# Fitting a minibinder to bacterial acyl carrier protein

The site on bacterial acyl carrier protein mixes exposed hydrophobic side chains with acidic and basic ones. A binder has to cover the greasy surface without stripping water from nearby charges and leaving them unpaired. All structures here are computer models, and all outcomes are predictions drawn from them rather than measurements.

Target sequence: MSDQEILDKLRTILHDTFEIEVTRVTPEAQLFADLDLDSIDAVDLAIQLQKLTGKRIQPQDFKDIRSVADVISAVHRLMAV

Starting minibinder, 79 residues: SPPPADLNEEEKAVFLEFSAIFEATVEKFKAEYGPNLSIDIKLEVFREFVRLVRNLGPKDPQARFKILIYLVFESPDFQ

Predicted structure:
Amino acid sequence: MSDQEILDKLRTILHDTFEIEVTRVTPEAQLFADLDLDSIDAVDLAIQLQKLTGKRIQPQDFKDIRSVADVISAVHRLMAV
Amino acid sequence: SPPPADLNEEEKAVFLEFSAIFEATVEKFKAEYGPNLSIDIKLEVFREFVRLVRNLGPKDPQARFKILIYLVFESPDFQ
């Protein structure tokens, strides 16, 4: 999947699950500071990414994510295995 | 299970407390739905666990996330 395809899917999840406007979801946006997600929302997002990809998430790959770009990079690593 | 090595002592204590609550929640759902929980029931386990720990643990969302991601995704019953 390309970065844009991953971003589009993230926008859909964030809009449908957390009511975040698509235009707020940029690669630079900070999950907790800019998008107002709490830590629990971020785990819910990770669960939905595991469901979407069919790949098992490794916590080591997700524990330090802060931005949408970090999530995209973590999804790339997840899909590569 | 033992706390991840990259947690500090305060984070390890929170991990152990959350782990006990999470494991009890998983066992409650297994008692109701059987030992092989579907993905949709696993989401319900997570959401019930969230309700129980909402006001516990560190206030920093990054620190909380680190603890929670390890707890949930290293659980053999959540995989």
């Amino acid at each position: 999947m390309s970065d844009q395809e991953i971003l589009d899917k993230l926008r859909t999840i964030l809009h449908d699950t957390f009511e975040i406007e698509v235009t707020r979801v940029t690669p630079e946006a900070q999950l907790f500071a800019d998008l107002d997600l709490d830590s629990i929302d971020a785990v819910d997002l990770a669960i939905q990414l595991q469901k979407l990809t069919g790949k098992r998430i490794q916590p080591q790959d997700f524990k330090d994510i802060r931005s949408v770009a970090d999530v995209i990079s973590a999804v790339h690593r997840l899909m590569a295995v | 299970s033992p706390p991840p090595a990259d947690l500090n002592e305060e984070e390890k204590a929170v991990f152990l407390e959350f782990s006990a609550i999470f494991e009890a929640t998983v066992e409650k759902f297994k008692a109701e739905y059987g030992p092989n929980l579907s993905i949709d029931i696993k989401l319900e386990v997570f959401r019930e666990f969230v309700r129980l720990v909402r006001n516990l643990g560190p206030k920093d969302p990054q620190a909380r996330f680190k603890i929670l991601i390890y707890l949930v995704f290293e659980s053999p019953d959540f995989q």

Each candidate is made from and compared with the parent sequence, the best design at that point.

## Helix 3 and the hydrophobic patch

Predicted binding with F65W+F73R worsens sharply. In the parent sequence, binder Phe65 sits among target residues including Phe32, Ala42 and Val43, while binder Phe73 covers target Ala46, Ile47, Ile57 and Pro59. The candidate cannot be placed reliably on the target, so its contacts are unknown. Crowding by tryptophan and burial of arginine's charge are both plausible, but the pair does not separate them.

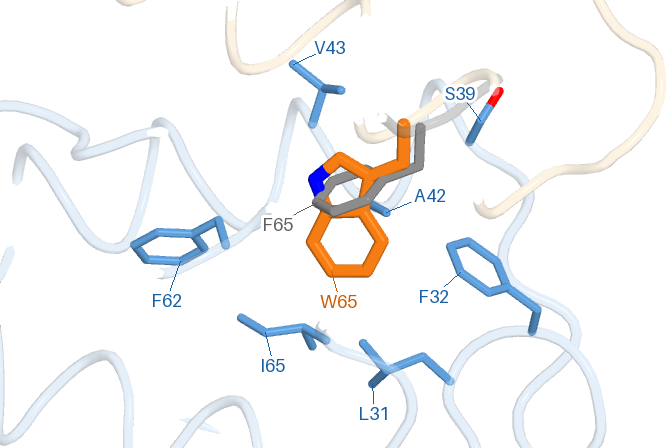
F65W is shown near target Phe32, Ala42 and Val43, with the old side chain gray, the new one orange and target residues blue. Here and below, any dashes link polar atoms that lie close in one sampled model; the text goes by what most predictions agree on, which may be fewer bonds.

Q62N yields a binder predicted to grip the target about as firmly as the parent sequence. Binder Gln62 lies against target Phe32 and Arg66 and hydrogen bonds to the target backbone at Lys63 and Ile65. The shorter asparagine keeps the packing but bonds to Arg66 instead, perhaps a fair exchange. Glutamine stays.

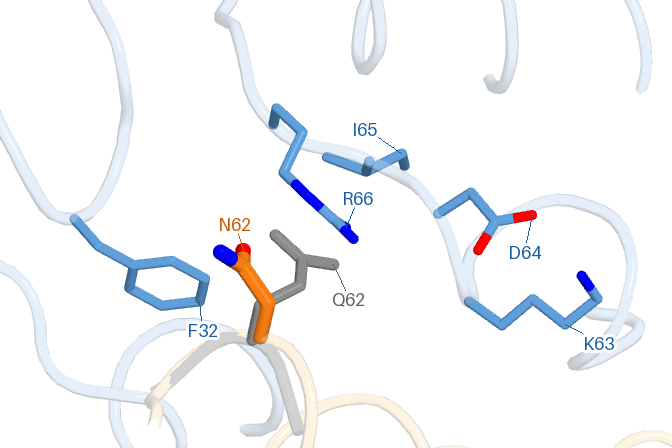
Q62N is shown with target Phe32, Lys63, Ile65 and Arg66.

## The N-terminal loop

N8T renders the binder neither more nor less potent in predicted binding. Neither asparagine nor threonine at this loop position keeps hold of the target, which probably explains the indifference. The mutation is not kept.

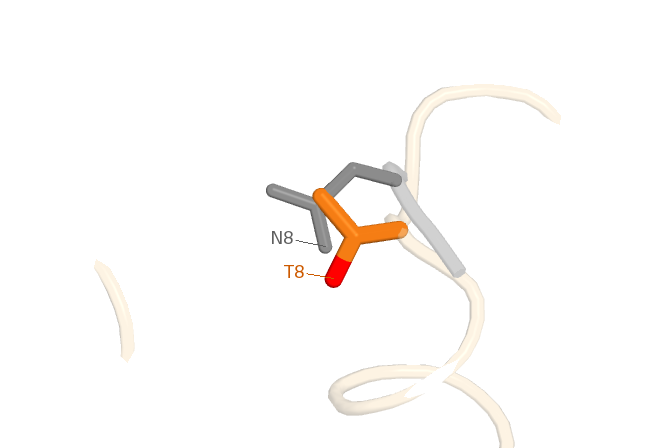
N8T is shown with no target residue near enough to draw.

## Around target Phe32, Ser39 and Ile40

Modelled binding with V50I holds. Binder Val50, on helix 2, touches target Ile40, and isoleucine does the same, its extra carbon finding no new partner. The parent sequence is unchanged.

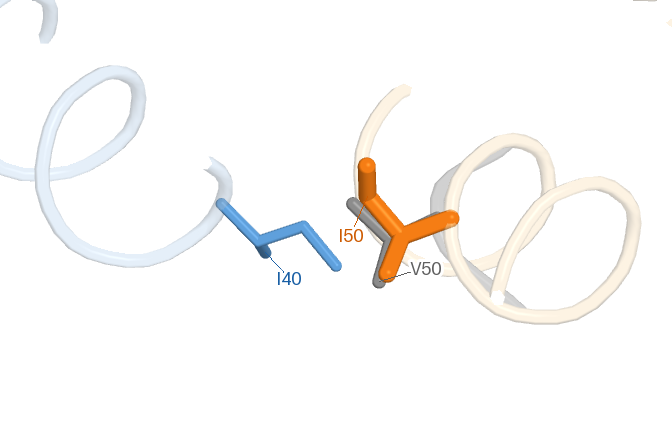
V50I is shown beside target Ile40.

R64K yields a binder expected to grip the target more firmly than the parent sequence. On helix 3, lysine stays against target Ser39 but lacks the hydrogen bond that arginine makes there. Elsewhere, binder Arg54 gains a salt bridge to target Asp38 and contact with target Ile40, so the benefit may be indirect. R64K is carried forward.

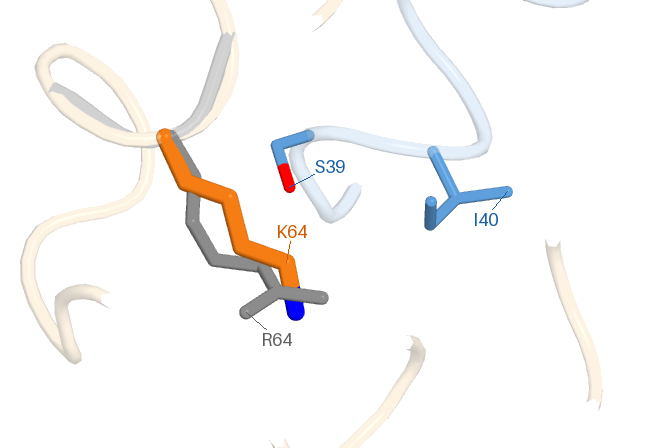
R64K is shown with target Ser39 and Ile40.

F65L+E74G renders the binder far more potent in predicted binding. Both positions lie on helix 3. Binder Leu65 retains only target Phe32 from the ring's broad footprint, and binder Gly74 all but gives up glutamate's contact with target Pro59. Meanwhile, more of helix 2 engages: binder Ile39 meets target Lys51, binder Asp40 forms a salt bridge to that lysine, and binder Leu43 reaches target Ile47. Smaller side chains may let the binder settle differently, though neither mutation can be credited alone. Both enter the parent sequence.

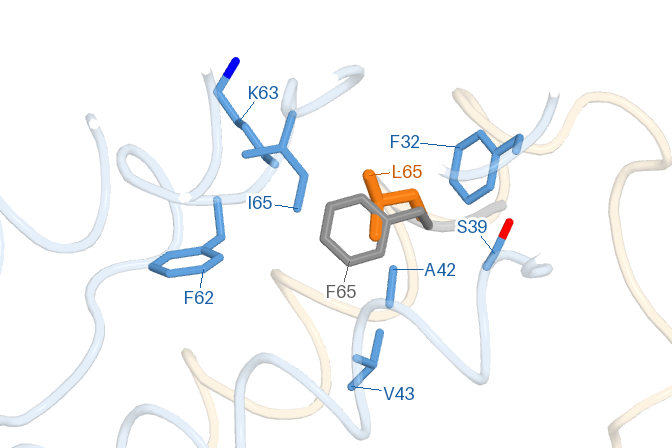
F65L is shown among target Phe32, Ser39, Ala42, Val43 and Ile65.

## Along the target helix from Val43 to Lys51

Computed binding with V72L worsens. Binder Val72, on helix 3, rests on target Val43 and Ile47, whereas leucine only grazes Val43. The helix 2 contacts of binder Ile39, Asp40 and Leu43 also disappear, suggesting that the longer side chain disturbs the seating. Valine stays.

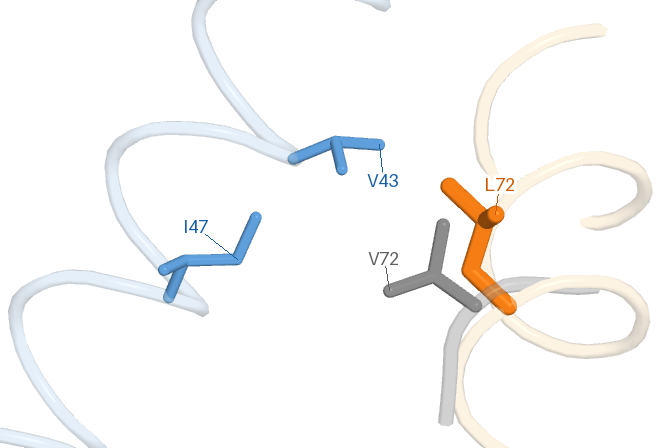
V72L is shown with target Val43 and Ile47.

I39Y yields a binder predicted to grip less firmly than the parent sequence. Tyrosine lies against target Lys51 as isoleucine does, but binder Asp40 loses its salt bridge to that lysine and binder Leu43 leaves target Ile47. The ring may be too bulky for this edge of the interface, and it is not kept.

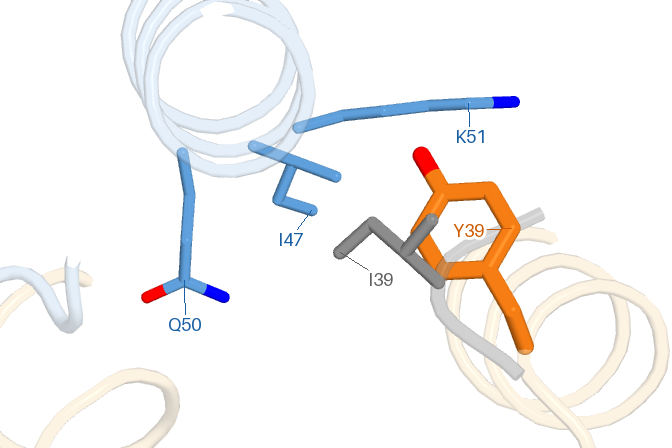
I39Y is shown near target Ile47, Gln50 and Lys51.

R47Y renders the binder less potent in modelled binding. Binder Arg47, on helix 2, forms a salt bridge with target Asp44, which the neutral tyrosine scarcely reaches. The contacts of binder Ile39, Asp40 and Leu43 go too, so the charge pair may help hold this helix in place. Arginine stays.

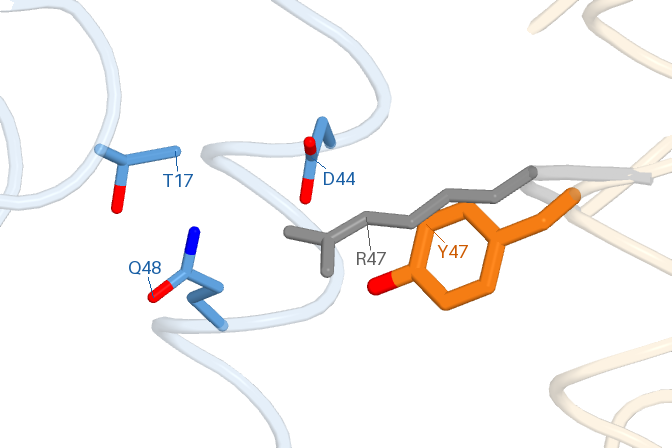
R47Y is shown with target Thr17, Asp44 and Gln48.

Predicted binding with L43E worsens. Glutamate trades leucine's hydrophobic contact with target Ile47 for a salt bridge to target Lys51, while binder Ile39 and Asp40 both lose that lysine. The new pair seems merely to displace an existing one at the cost of packing, and leucine stays.

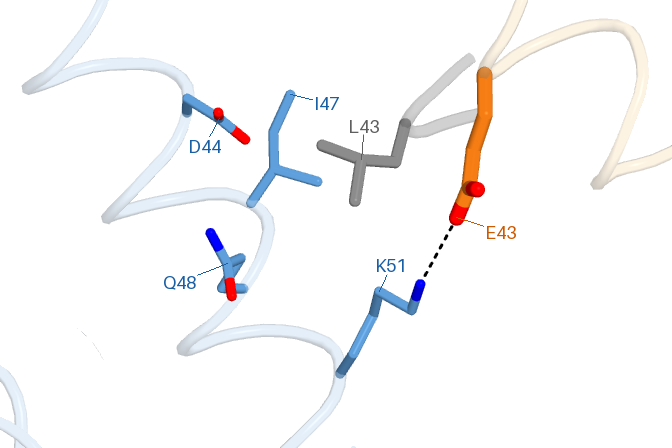
L43E is shown among target Asp44, Ile47, Gln48 and Lys51.

R47W yields a binder with a weaker computed grip than the parent sequence. Tryptophan leans on target Asp44 but cannot replace arginine's salt bridge, and binder Ile39, Asp40 and Leu43 again lose their contacts. Together with the tyrosine result, this suggests that charge matters more here than aromatic surface. The mutation is dropped.

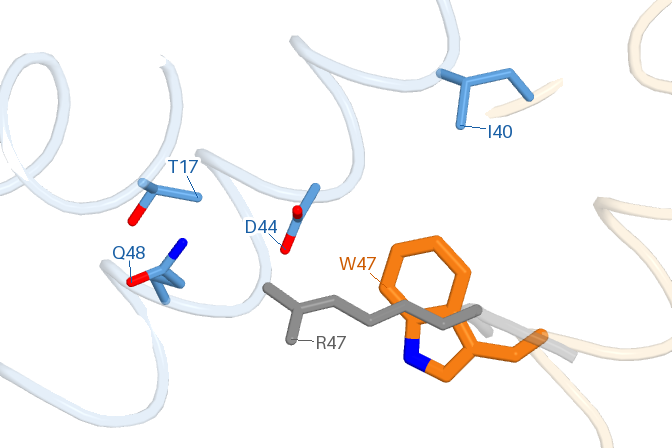
R47W is shown with target Thr17, Ile40, Asp44 and Gln48.

## The rim at target Phe32

L65M renders the binder less potent in predicted binding. Where leucine touches only target Phe32, methionine also reaches target Ser39, Ala42 and Ile65, yet binder Ile39, Asp40 and Leu43 lose their partners. This resembles the arrangement with phenylalanine, hinting that filling this spot more fully comes at the expense of helix 2. Leucine stays.

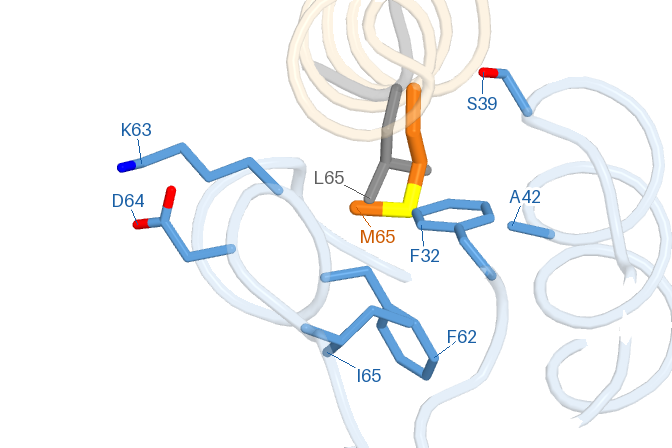
L65M is shown among target Phe32, Ser39, Ala42 and Ile65.

Modelled binding with P61E worsens. Binder Pro61, on helix 3, touches target Phe32 and hydrogen bonds through its backbone to target Ser39. Glutamate keeps Phe32, makes hydrogen bonds to Ser39 and comes against target Asp38, while the bridge from binder Arg47 to target Asp44 breaks. Repulsion between acids or the loss of proline's rigidity could be responsible. Proline stays.

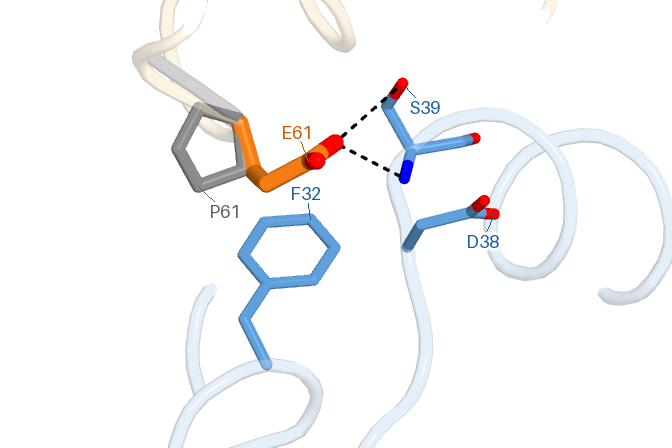
P61E is shown with target Phe32, Asp38 and Ser39.

F46T+Q62W yields a binder expected to grip far less firmly than the parent sequence. Binder Phe46, on helix 2, spans target Ile40, Val43, Asp44 and Ile47, of which threonine keeps only Ile47. Binder Trp62 still meets target Phe32 and Arg66 but lacks glutamine's hydrogen bond to the backbone of target Ile65. Lost hydrophobic cover is a plausible cause, though neither mutation is tested alone. Neither is kept.

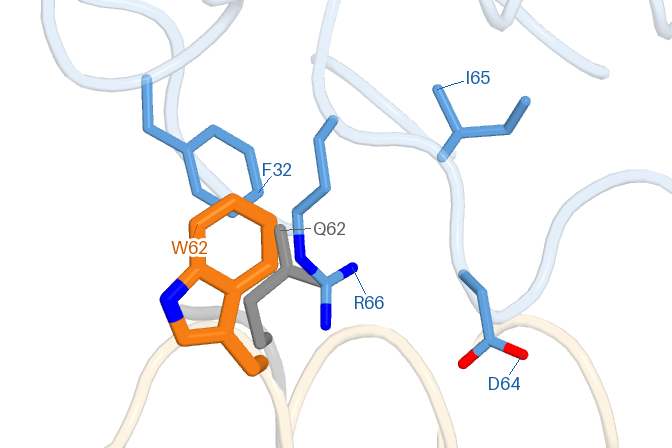
Q62W is shown near target Phe32, Asp64, Ile65 and Arg66.

## Target Ile40 and its acidic neighbors

V50G renders the binder more potent in predicted binding. Glycine gives up nearly all of valine's contact with target Ile40, while binder Leu43 gains target Gln48. Binder Lys64 also leaves Ile40, and binder Gln79 loses its hydrogen bond to target Arg56. Removing the side chain might let helix 2 sit more comfortably, but the contacts do not clearly explain the gain. V50G is carried forward.

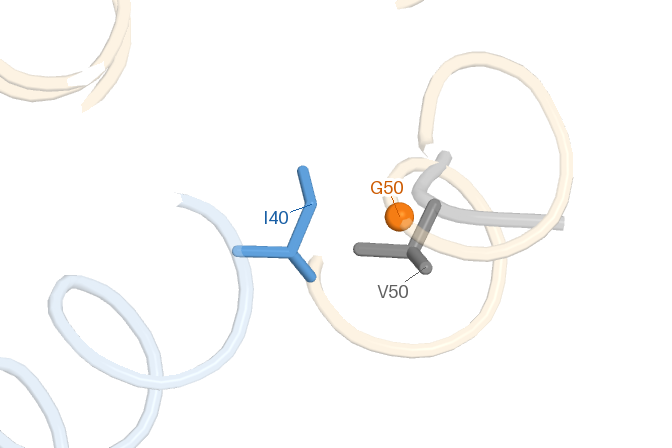
V50G is shown beside target Ile40.

Computed binding with R54Y holds. From a loop, binder Arg54 forms salt bridges with target Asp38 and Asp41 and touches target Ile40, whereas tyrosine only brushes Asp38. The contacts leave open why this loss costs so little. The parent sequence is unchanged.

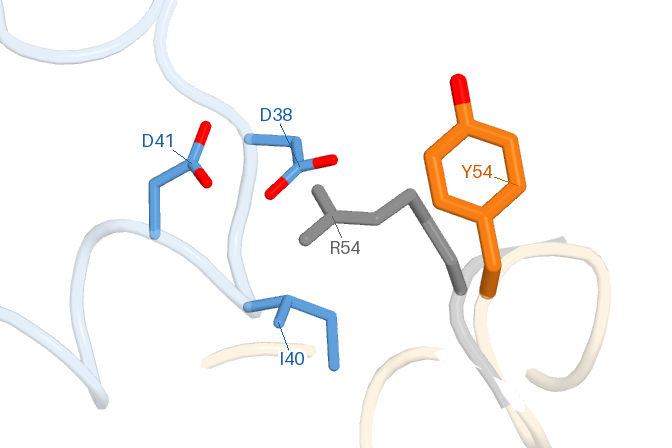
R54Y is shown with target Asp38, Ile40 and Asp41.

## The whole interface

The best design carries V50G+R64K+F65L+E74G. Its interface is modelled with confidence, and it is predicted to bind far better than the start.

Final sequence: SPPPADLNEEEKAVFLEFSAIFEATVEKFKAEYGPNLSIDIKLEVFREFGRLVRNLGPKDPQAKLKILIYLVFGSPDFQ

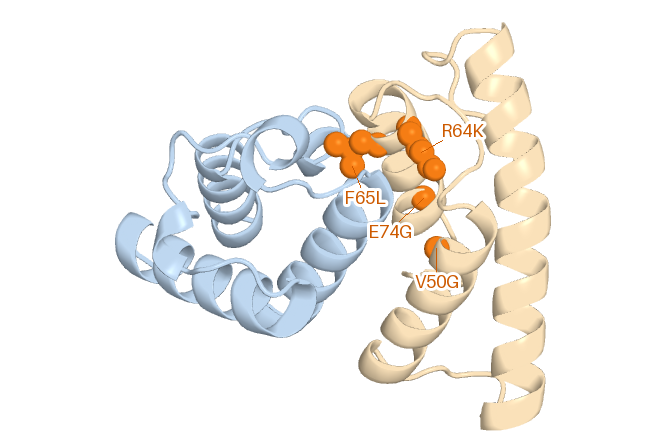
The final complex is shown with the target pale blue, the binder pale orange and the side chains that differ from the start as orange spheres.

The predictions favor a binder that engages this target with helices 2 and 3 together. Binder Phe46, Leu68, Ile69, Val72 and Phe73 supply hydrophobic cover over target Ile40, Val43, Ile47 and Pro59. Along helix 2, the favored arrangement has aliphatic residues at binder positions 39 and 43, an acid at 40 facing target Lys51, and arginine at 47 facing target Asp44.

Elsewhere on the binder, the predictions prefer glycine at 50, proline at 61, lysine at 64 and leucine at 65, with glycine at 74 assessed only alongside that leucine. Either amide serves at 62, and positions 8 and 54 tolerate the substitutions tried. The models disfavor extra bulk at 39 or 72, aromatics at 47, glutamate at 43 or 61, methionine at 65, and the paired mutations that remove Phe46 or Phe73. Across these candidates, keeping both helices seated appears to matter more than adding contacts at any one position.